Interviewer: The target is XisI, a protein from cyanobacteria, with this sequence: METITYQQLIKDIIENYAHKHPQDNDIETQIVCDTINNHYLLLYVGWQGEKQIYGCPIHVDIKDNKFWIQRDLTEQGIASQLLESGVSKENIVLGFRSPFNRKFTDFATP

The binder is an antibody Fv, numbered sequentially along each chain, and starts as: VH: QVQLVESGGGVVRPGRSLRLSCAASGFDFKYYGMNWVRQAPGKGLEWVAYISSDGSSTYYRDSVKGRFTISRDDSKNTLYLQMNSLRTEDTAVYYCARALPHNYLDSQLPSALGVWGLGTTVTVSS VL: DIVMTQSPLSLSVTPGEPASISCRSSQSLEVEEDISALDWYLQKPGHSPQLLIYLASLRYSGVPDRFSGSGSGTEYTLKISRVEAEDVGVYYCMQSLQFPLTFGQGTKLEIK

A model of the two together, with the target as the first chain:
Amino acid sequence: METITYQQLIKDIIENYAHKHPQDNDIETQIVCDTINNHYLLLYVGWQGEKQIYGCPIHVDIKDNKFWIQRDLTEQGIASQLLESGVSKENIVLGFRSPFNRKFTDFATP
Amino acid sequence: QVQLVESGGGVVRPGRSLRLSCAASGFDFKYYGMNWVRQAPGKGLEWVAYISSDGSSTYYRDSVKGRFTISRDDSKNTLYLQMNSLRTEDTAVYYCARALPHNYLDSQLPSALGVWGLGTTVTVSS
Amino acid sequence: DIVMTQSPLSLSVTPGEPASISCRSSQSLEVEEDISALDWYLQKPGHSPQLLIYLASLRYSGVPDRFSGSGSGTEYTLKISRVEAEDVGVYYCMQSLQFPLTFGQGTKLEIK
């Protein structure tokens, strides 16, 4: 049985989200996958009328063989998608929570 | 496959009690905050109550505080609304709704309502 | 409590034409720059509400890209670039910044 790497898993999750959420012509969807330093981001960049749009709905790092969810504005949730793909809770860190508050979750504290 | 199914609605006299249930399936129920929202006949939407994913925080609209109790049983994937001292103005369709799992926003904080049930009708009349 | 005020309360649109619905809040809904706790729902006739837009501008999965949301502070807009027959129903804004959650009055969209 083929085992998907953590890098490919998060890349697939981000690409699938971007495909399901097309943006207006004036807003670019940028997928940033730095496989050397393990930073995986989805960005919206552009303009809505005279208002500049710069947003990051997804930011995940891979550190010490764990997913660090630094930002997640997705409706399904990155953590739940990782769990459904077979990643154990011990390999998921809610990076958007303080180190103190992480201990009140079911996930790793690093 | 994500599904919410309400039950327990009915016709009751003022002052009586009802217990609504919302059976959840197709997702890990314990991870999500849950809400009740109601809609009186011909009227708009009105939020009623919220319970956090771990059950530690509950919030109610002022008009139901002290009369309604929201609770959850994660072992049964079920959300409840105990409605006591019912009044005619409580007449509505009651929806259960799952909050989005905004990991950026704490599960103790509000979020949008991404999944809705079909509703169950409560009629309070003499 | 945060009061949400929608306008117009009723809207009649020719198929294929754009529509715009406004929502004003009694206080700022900004969580951080470019993120506001303002959500939009559609309730089609005889159905439960469904989420369209959350955090002012993020489209929920499965929602057509002709729906877009914008705004900040206390003023928010839902736009439909080309109205279709299936878009008929009542549109609600809701603030999700603090409890109690509060909805606007609703905007009924009809086809001319």
């Amino acid at each position: 049985m083929e085992t998907i790497t953590y890098q490919q898993l998060i890349k697939d999750i981000i690409e699938n989200y971007a495909h399901k959420h097309p943006q207006d012509n004036d807003i670019e969807t940028q997928i940033v996958c730095d496989t050397i330093n393990n930073h995986y981001l989805l960005l919206y960049v552009g303009w809505q009328g005279e208002k500049q749009i710069y947003g990051c709905p997804i930011h995940v790092d891979i550190k010490d063989n764990k997913f660090w969810i630094q930002r997640d504005l997705t409706e399904q949730g990155i953590a739940s998608q990782l769990l459904e793909s077979g990643v154990s809770k011990e390999n998921i860190v809610l990076g958007f929570r303080s180190p103190f508050n992480r201990k009140f979750t079911d996930f790793a504290t690093p | 496959q994500v599904q919410l199914v309400e039950s327990g609605g009915g016709v009751v006299r003022p002052g009586r009690s009802l217990r609504l249930s919302c059976a959840a399936s197709g997702f890990d129920f314990k991870y999500y905050g849950m809400n009740w929202v109601r809609q009186a006949p011909g009227k708009g939407l009105e939020w009623v109550a919220y319970i956090s994913s771990d059950g530690s925080s509950t919030y109610y609209r002022d008009s139901v505080k002290g009369r309604f109790t929201i609770s959850r049983d994660d072992s049964k994937n079920t959300l409840y609304l105990q409605m006591n001292s019912l009044r005619t103005e409580d007449t509505a369709v009651y929806y259960c709704a799952r909050a989005l799992p905004h990991n950026y926003l704490d599960s103790q904080l509000p979020s949008a309502l991404g999944v809705w049930g079909l509703g169950t009708t409560v009629t309070v009349s003499s | 409590d945060i009061v949400m005020t929608q306008s117009p309360l009723s809207l009649s649109v020719t198929p294929g034409e754009p529509a715009s619905i406004s929502c004003r809040s009694s206080q700022s809904l900004e969580v951080e720059e470019d993120i506001s706790a303002l959500d939009w729902y559609l309730q089609k006739p005889g159905h439960s509400p469904q989420l369209l837009i959350y955090l002012a501008s993020l489209r929920y999965s499965g929602v057509p890209d002709r729906f877009s949301g914008s705004g900040s502070g206390t003023e928010y807009t839902l736009k439909i670039s080309r109205v279709e027959a299936e878009d008929v129903g009542v549109y609600y804004c809701m603030q999700s910044l603090q409890f109690p959650l509060t909805f606007g009055q609703g905007t009924k969209l009809e086809i001319k």

Where does it sit?

Designer: Mainly on the target loop from R71 to Q76, with F96 and R97 alongside. All structures and binding effects here come from a computer model, and none is measured.

Interviewer: What does the swap VL R59K do?

Designer: VL R59, in CDR-L2, hydrogen-bonds to the backbone of target P22. Lysine is predicted to be harmless but no improvement. Its backbone bonds to target H21, perhaps an even trade. The parent, meaning the best design so far, keeps arginine.

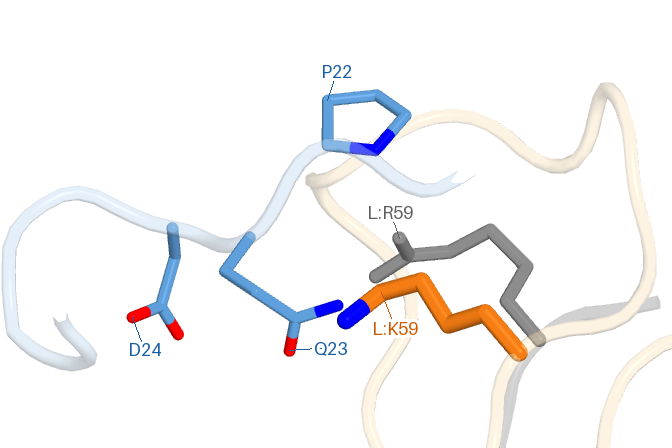
VL R59K beside target P22, Q23 and D24, with the old side chain gray, the new one orange and target residues blue. Throughout, dashed lines are the polar contacts of just the one model drawn; the text counts only contacts that most of the models share.

Interviewer: And VH P101N with VL Y60A?

Designer: VH P101, in CDR-H3, rests against target E75 and Q76, and VL Y60 against E75. This variant scores above the parent and replaces it. Asparagine hydrogen-bonds to target S80 and the backbones of E75 and Q76, while alanine only grazes H21 and E75. Unlike proline, asparagine has a backbone NH to donate, which may suit this loop, though neither swap can be credited alone.

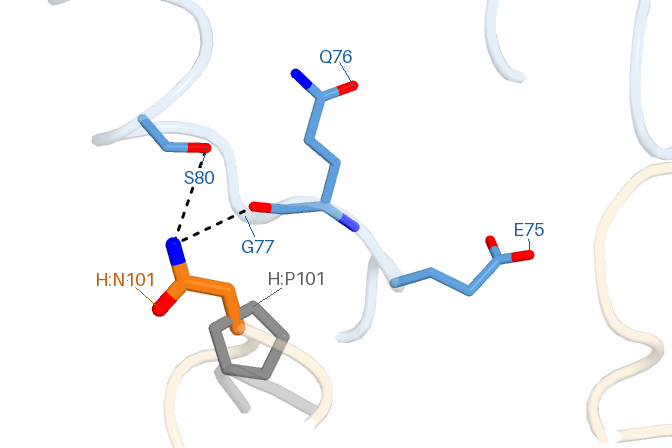
VH P101N beside target E75, Q76, G77 and S80.

Interviewer: What about VL Y54L?

Designer: This framework tyrosine lies against target E75 and hydrogen-bonds to Y17 and the backbone of L73. The swap is expected to hurt. Leucine only brushes target L73, and VH N101 loses its bonds to target E75 and S80. A shorter side chain without a hydroxyl probably holds the loop less firmly.

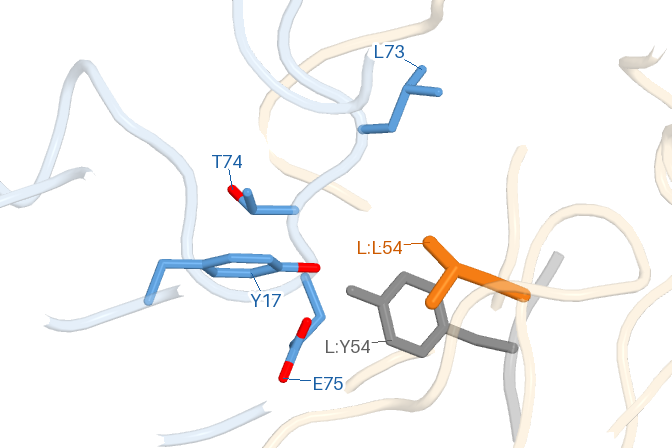
VL Y54L beside target Y17, L73, T74 and E75.

Interviewer: And VL Y54W?

Designer: It replaces the same tyrosine bridging target Y17 and the loop, and is computed to be unfavorable. Tryptophan covers target L73, T74 and E75 without those hydrogen bonds. The binder shifts, VH H102 and Y104 lose their packing against target L73, and VH D54 nears the similarly charged target D106. Aromatic bulk seems insufficient.

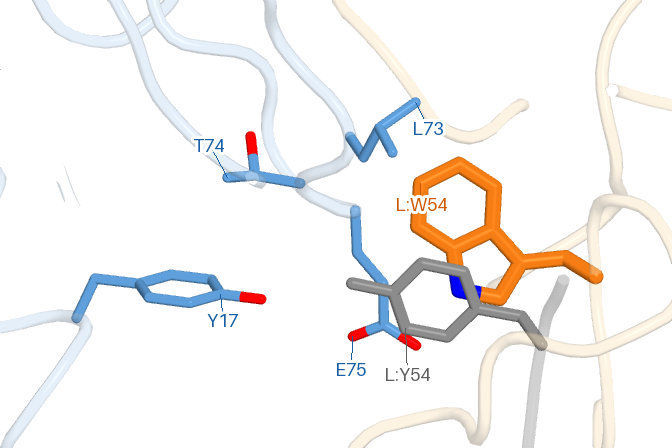
VL Y54W beside target Y17, L73, T74 and E75.

Interviewer: How does VH Y104F with VH L105T fare?

Designer: In CDR-H3, the tyrosine leans on target L73, while the leucine has no lasting contact. The pair is predicted to be helpful and is carried forward. Phenylalanine stays on target L73, threonine skims F96 and R97, and neighboring VH D106 gains hydrogen bonds to target R97 and S98. Together the swaps may seat CDR-H3 better, although VH N101 loses its bond to target S80.

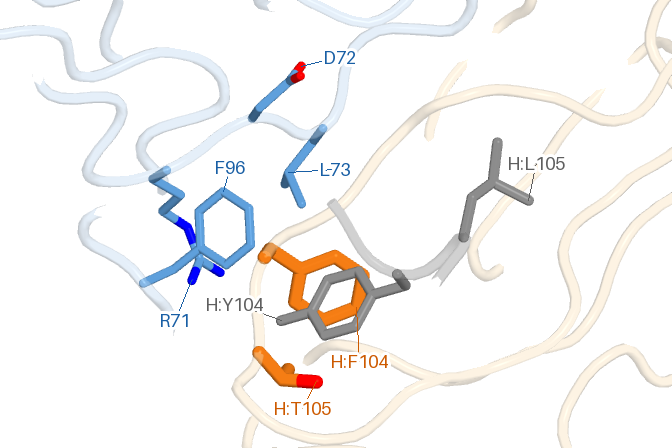
VH Y104F and L105T beside target R71, D72, L73 and F96, with the old binder laid onto the new pose.

Interviewer: What about VH F104K with VH D106N?

Designer: The phenylalanine touches target L73, and the aspartate hydrogen-bonds to target R97, S98 and N101. This variant scores below the parent. Lysine hardly reaches target F96, and asparagine only grazes R97. Losing either the hydrophobic contact or the polar network could be responsible.

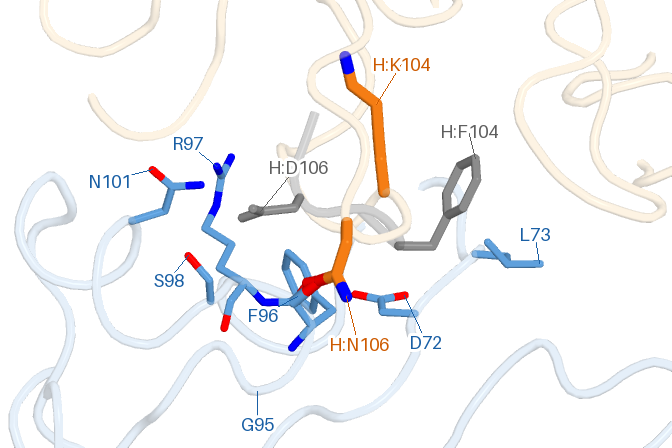
VH F104K and D106N beside target L73, F96, R97, S98 and N101.

Interviewer: And VH N103K?

Designer: VH N103 pairs backbone to backbone with target D72 and rests on F96. The swap is computed to be neutral, so the parent stands. Lysine keeps both contacts, plausibly because a backbone bond depends little on the side chain.

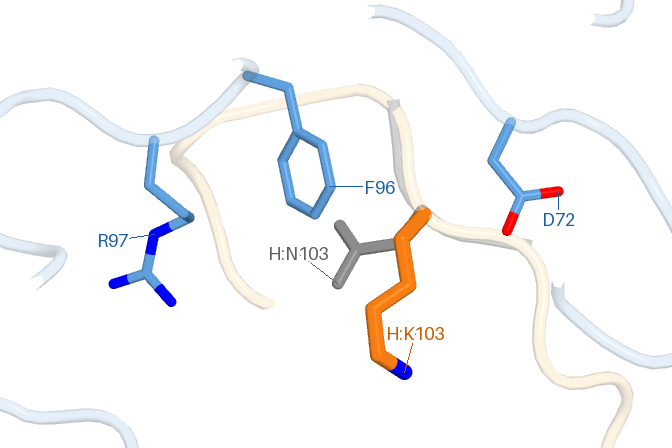
VH N103K beside target D72, F96 and R97.

Interviewer: What happens with VL Y54V?

Designer: The tyrosine still engages target Y17, L73 and E75. Valine is predicted to be very harmful. It makes no consistent contact with the target, probably being too short to span the gap.

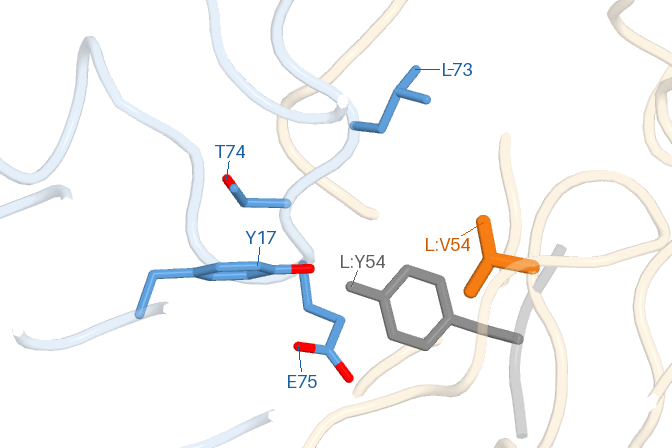
VL Y54V beside target Y17, L73, T74 and E75.

Interviewer: And VH Q108P?

Designer: This CDR-H3 glutamine only brushes target R97. Proline is expected to help, and joins the parent. It packs against that arginine, and its ring may also stiffen CDR-H3. That apparently outweighs losing a salt bridge from VL D34 to target K51 and the packing of VH D106 against target S98.

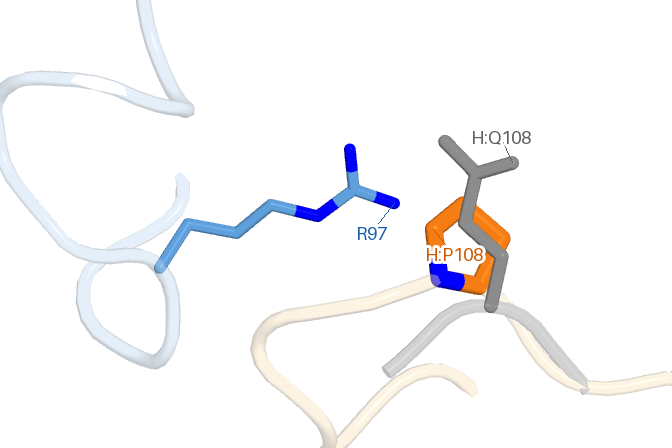
VH Q108P beside target R97.

Interviewer: What does VH F104Y do?

Designer: The phenylalanine sits against target L73. Restoring tyrosine is computed to be unfavorable. The ring still meets L73, but VH P108 loses its packing against target R97, as do VH D28 and Y31 against target E84. The added hydroxyl may subtly alter how the binder sits.

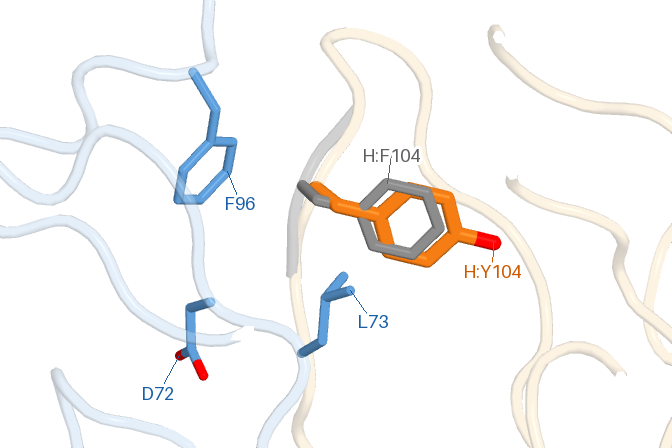
VH F104Y beside target D72, L73 and F96.

Interviewer: How about VH D28T?

Designer: This CDR-H1 aspartate touches target E84, putting negative charges side by side. The variant scores above the parent and takes its place. Threonine hydrogen-bonds to E84, so the likely gain is repulsion exchanged for a neutral hydrogen-bond donor.

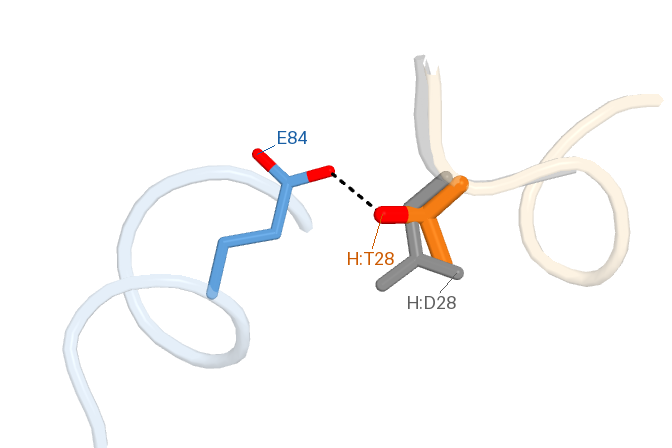
VH D28T beside target E84.

Interviewer: And VH N103L with VL Y54S?

Designer: In this parent, the asparagine contacts target D72 and F96 and hydrogen-bonds to R97, while the tyrosine bonds to target Y17, E75 and the L73 backbone. The pair is expected to hurt badly. The model cannot place this variant reliably, so no contacts explain it. The other VL Y54 variants make the missing tyrosine a suspect, but leucine may contribute.

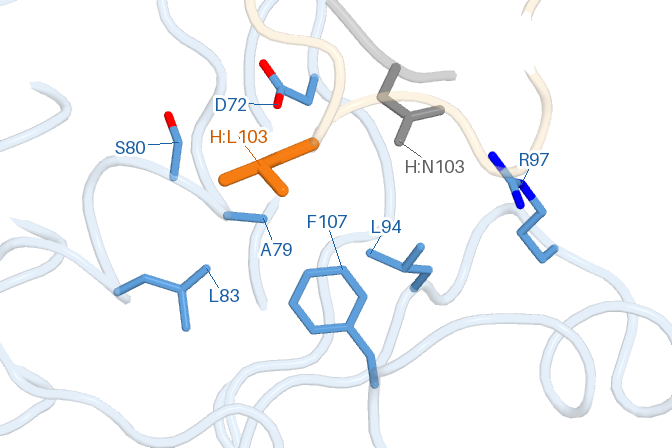
VH N103L laid onto the parent's pose, with target D72, A79, S80, L83, L94, R97 and F107.

Interviewer: What about VH F104L?

Designer: It replaces the ring lying against target L73, and scores below the parent. Leucine keeps that contact, but VL I35 comes away from target L73 and VH N103 loses its bond to target R97. The larger, flat ring may support its neighbors better.

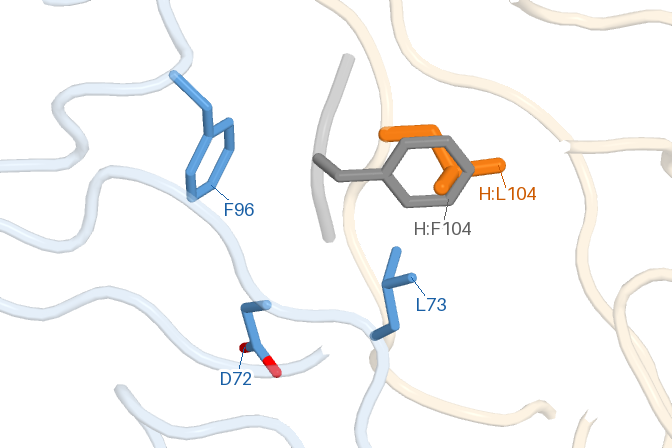
VH F104L beside target D72, L73 and F96.

Interviewer: And VH N101R with VH H102T?

Designer: The asparagine bonds to the backbones of target E75 and Q76, while the histidine touches L73 and pairs with the T74 backbone. Together the swaps are predicted to be harmful. Arginine merely rests on target Q76, and threonine has no stable contact. The lost backbone pairing probably matters, even though VH D106 gains a salt bridge to target R97, but the swaps' effects cannot be separated.

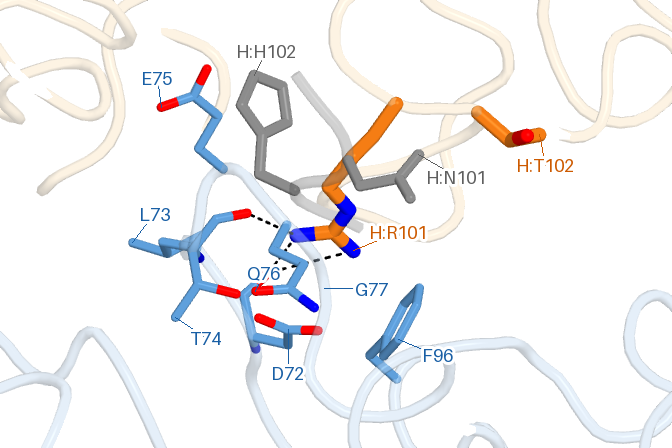
VH N101R and H102T beside target L73, T74, E75 and Q76.

Interviewer: Which design ranks highest overall?

Designer: The one carrying VH D28T, P101N, Y104F, L105T and Q108P with VL Y60A. It scores far above the start, and its interface is predicted with confidence. Its sequence is: VH: QVQLVESGGGVVRPGRSLRLSCAASGFTFKYYGMNWVRQAPGKGLEWVAYISSDGSSTYYRDSVKGRFTISRDDSKNTLYLQMNSLRTEDTAVYYCARALNHNFTDSPLPSALGVWGLGTTVTVSS VL: DIVMTQSPLSLSVTPGEPASISCRSSQSLEVEEDISALDWYLQKPGHSPQLLIYLASLRASGVPDRFSGSGSGTEYTLKISRVEAEDVGVYYCMQSLQFPLTFGQGTKLEIK

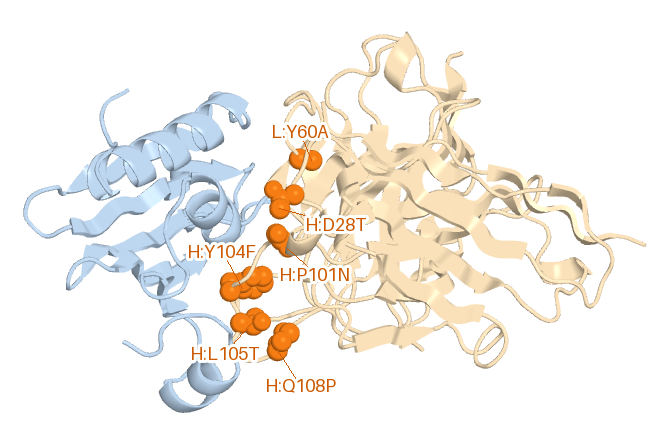
The final complex, with the target pale blue, the binder pale orange and side chains that differ from the start as orange spheres.

Interviewer: What does this target want from a binder?

Designer: The predictions favor a CDR-H3 that pairs its backbone with the target's D72 to E75 stretch, here through VH N101, H102 and N103, the last of which tolerates lysine. They favor hydrophobic side chains around target L73, with phenylalanine preferred at VH 104, and tyrosine at VL 54 for both packing and hydrogen bonds. Around the edges, they favor proline at VH 108 against target R97, a neutral donor such as threonine at VH 28 facing target E84, and apparently the hydrogen bonds of VH T105 and D106 around target R97.

They argue against aliphatic residues or tryptophan at VL 54, tyrosine or leucine at VH 104, an acid beside target E84, and combinations that break the backbone pairing.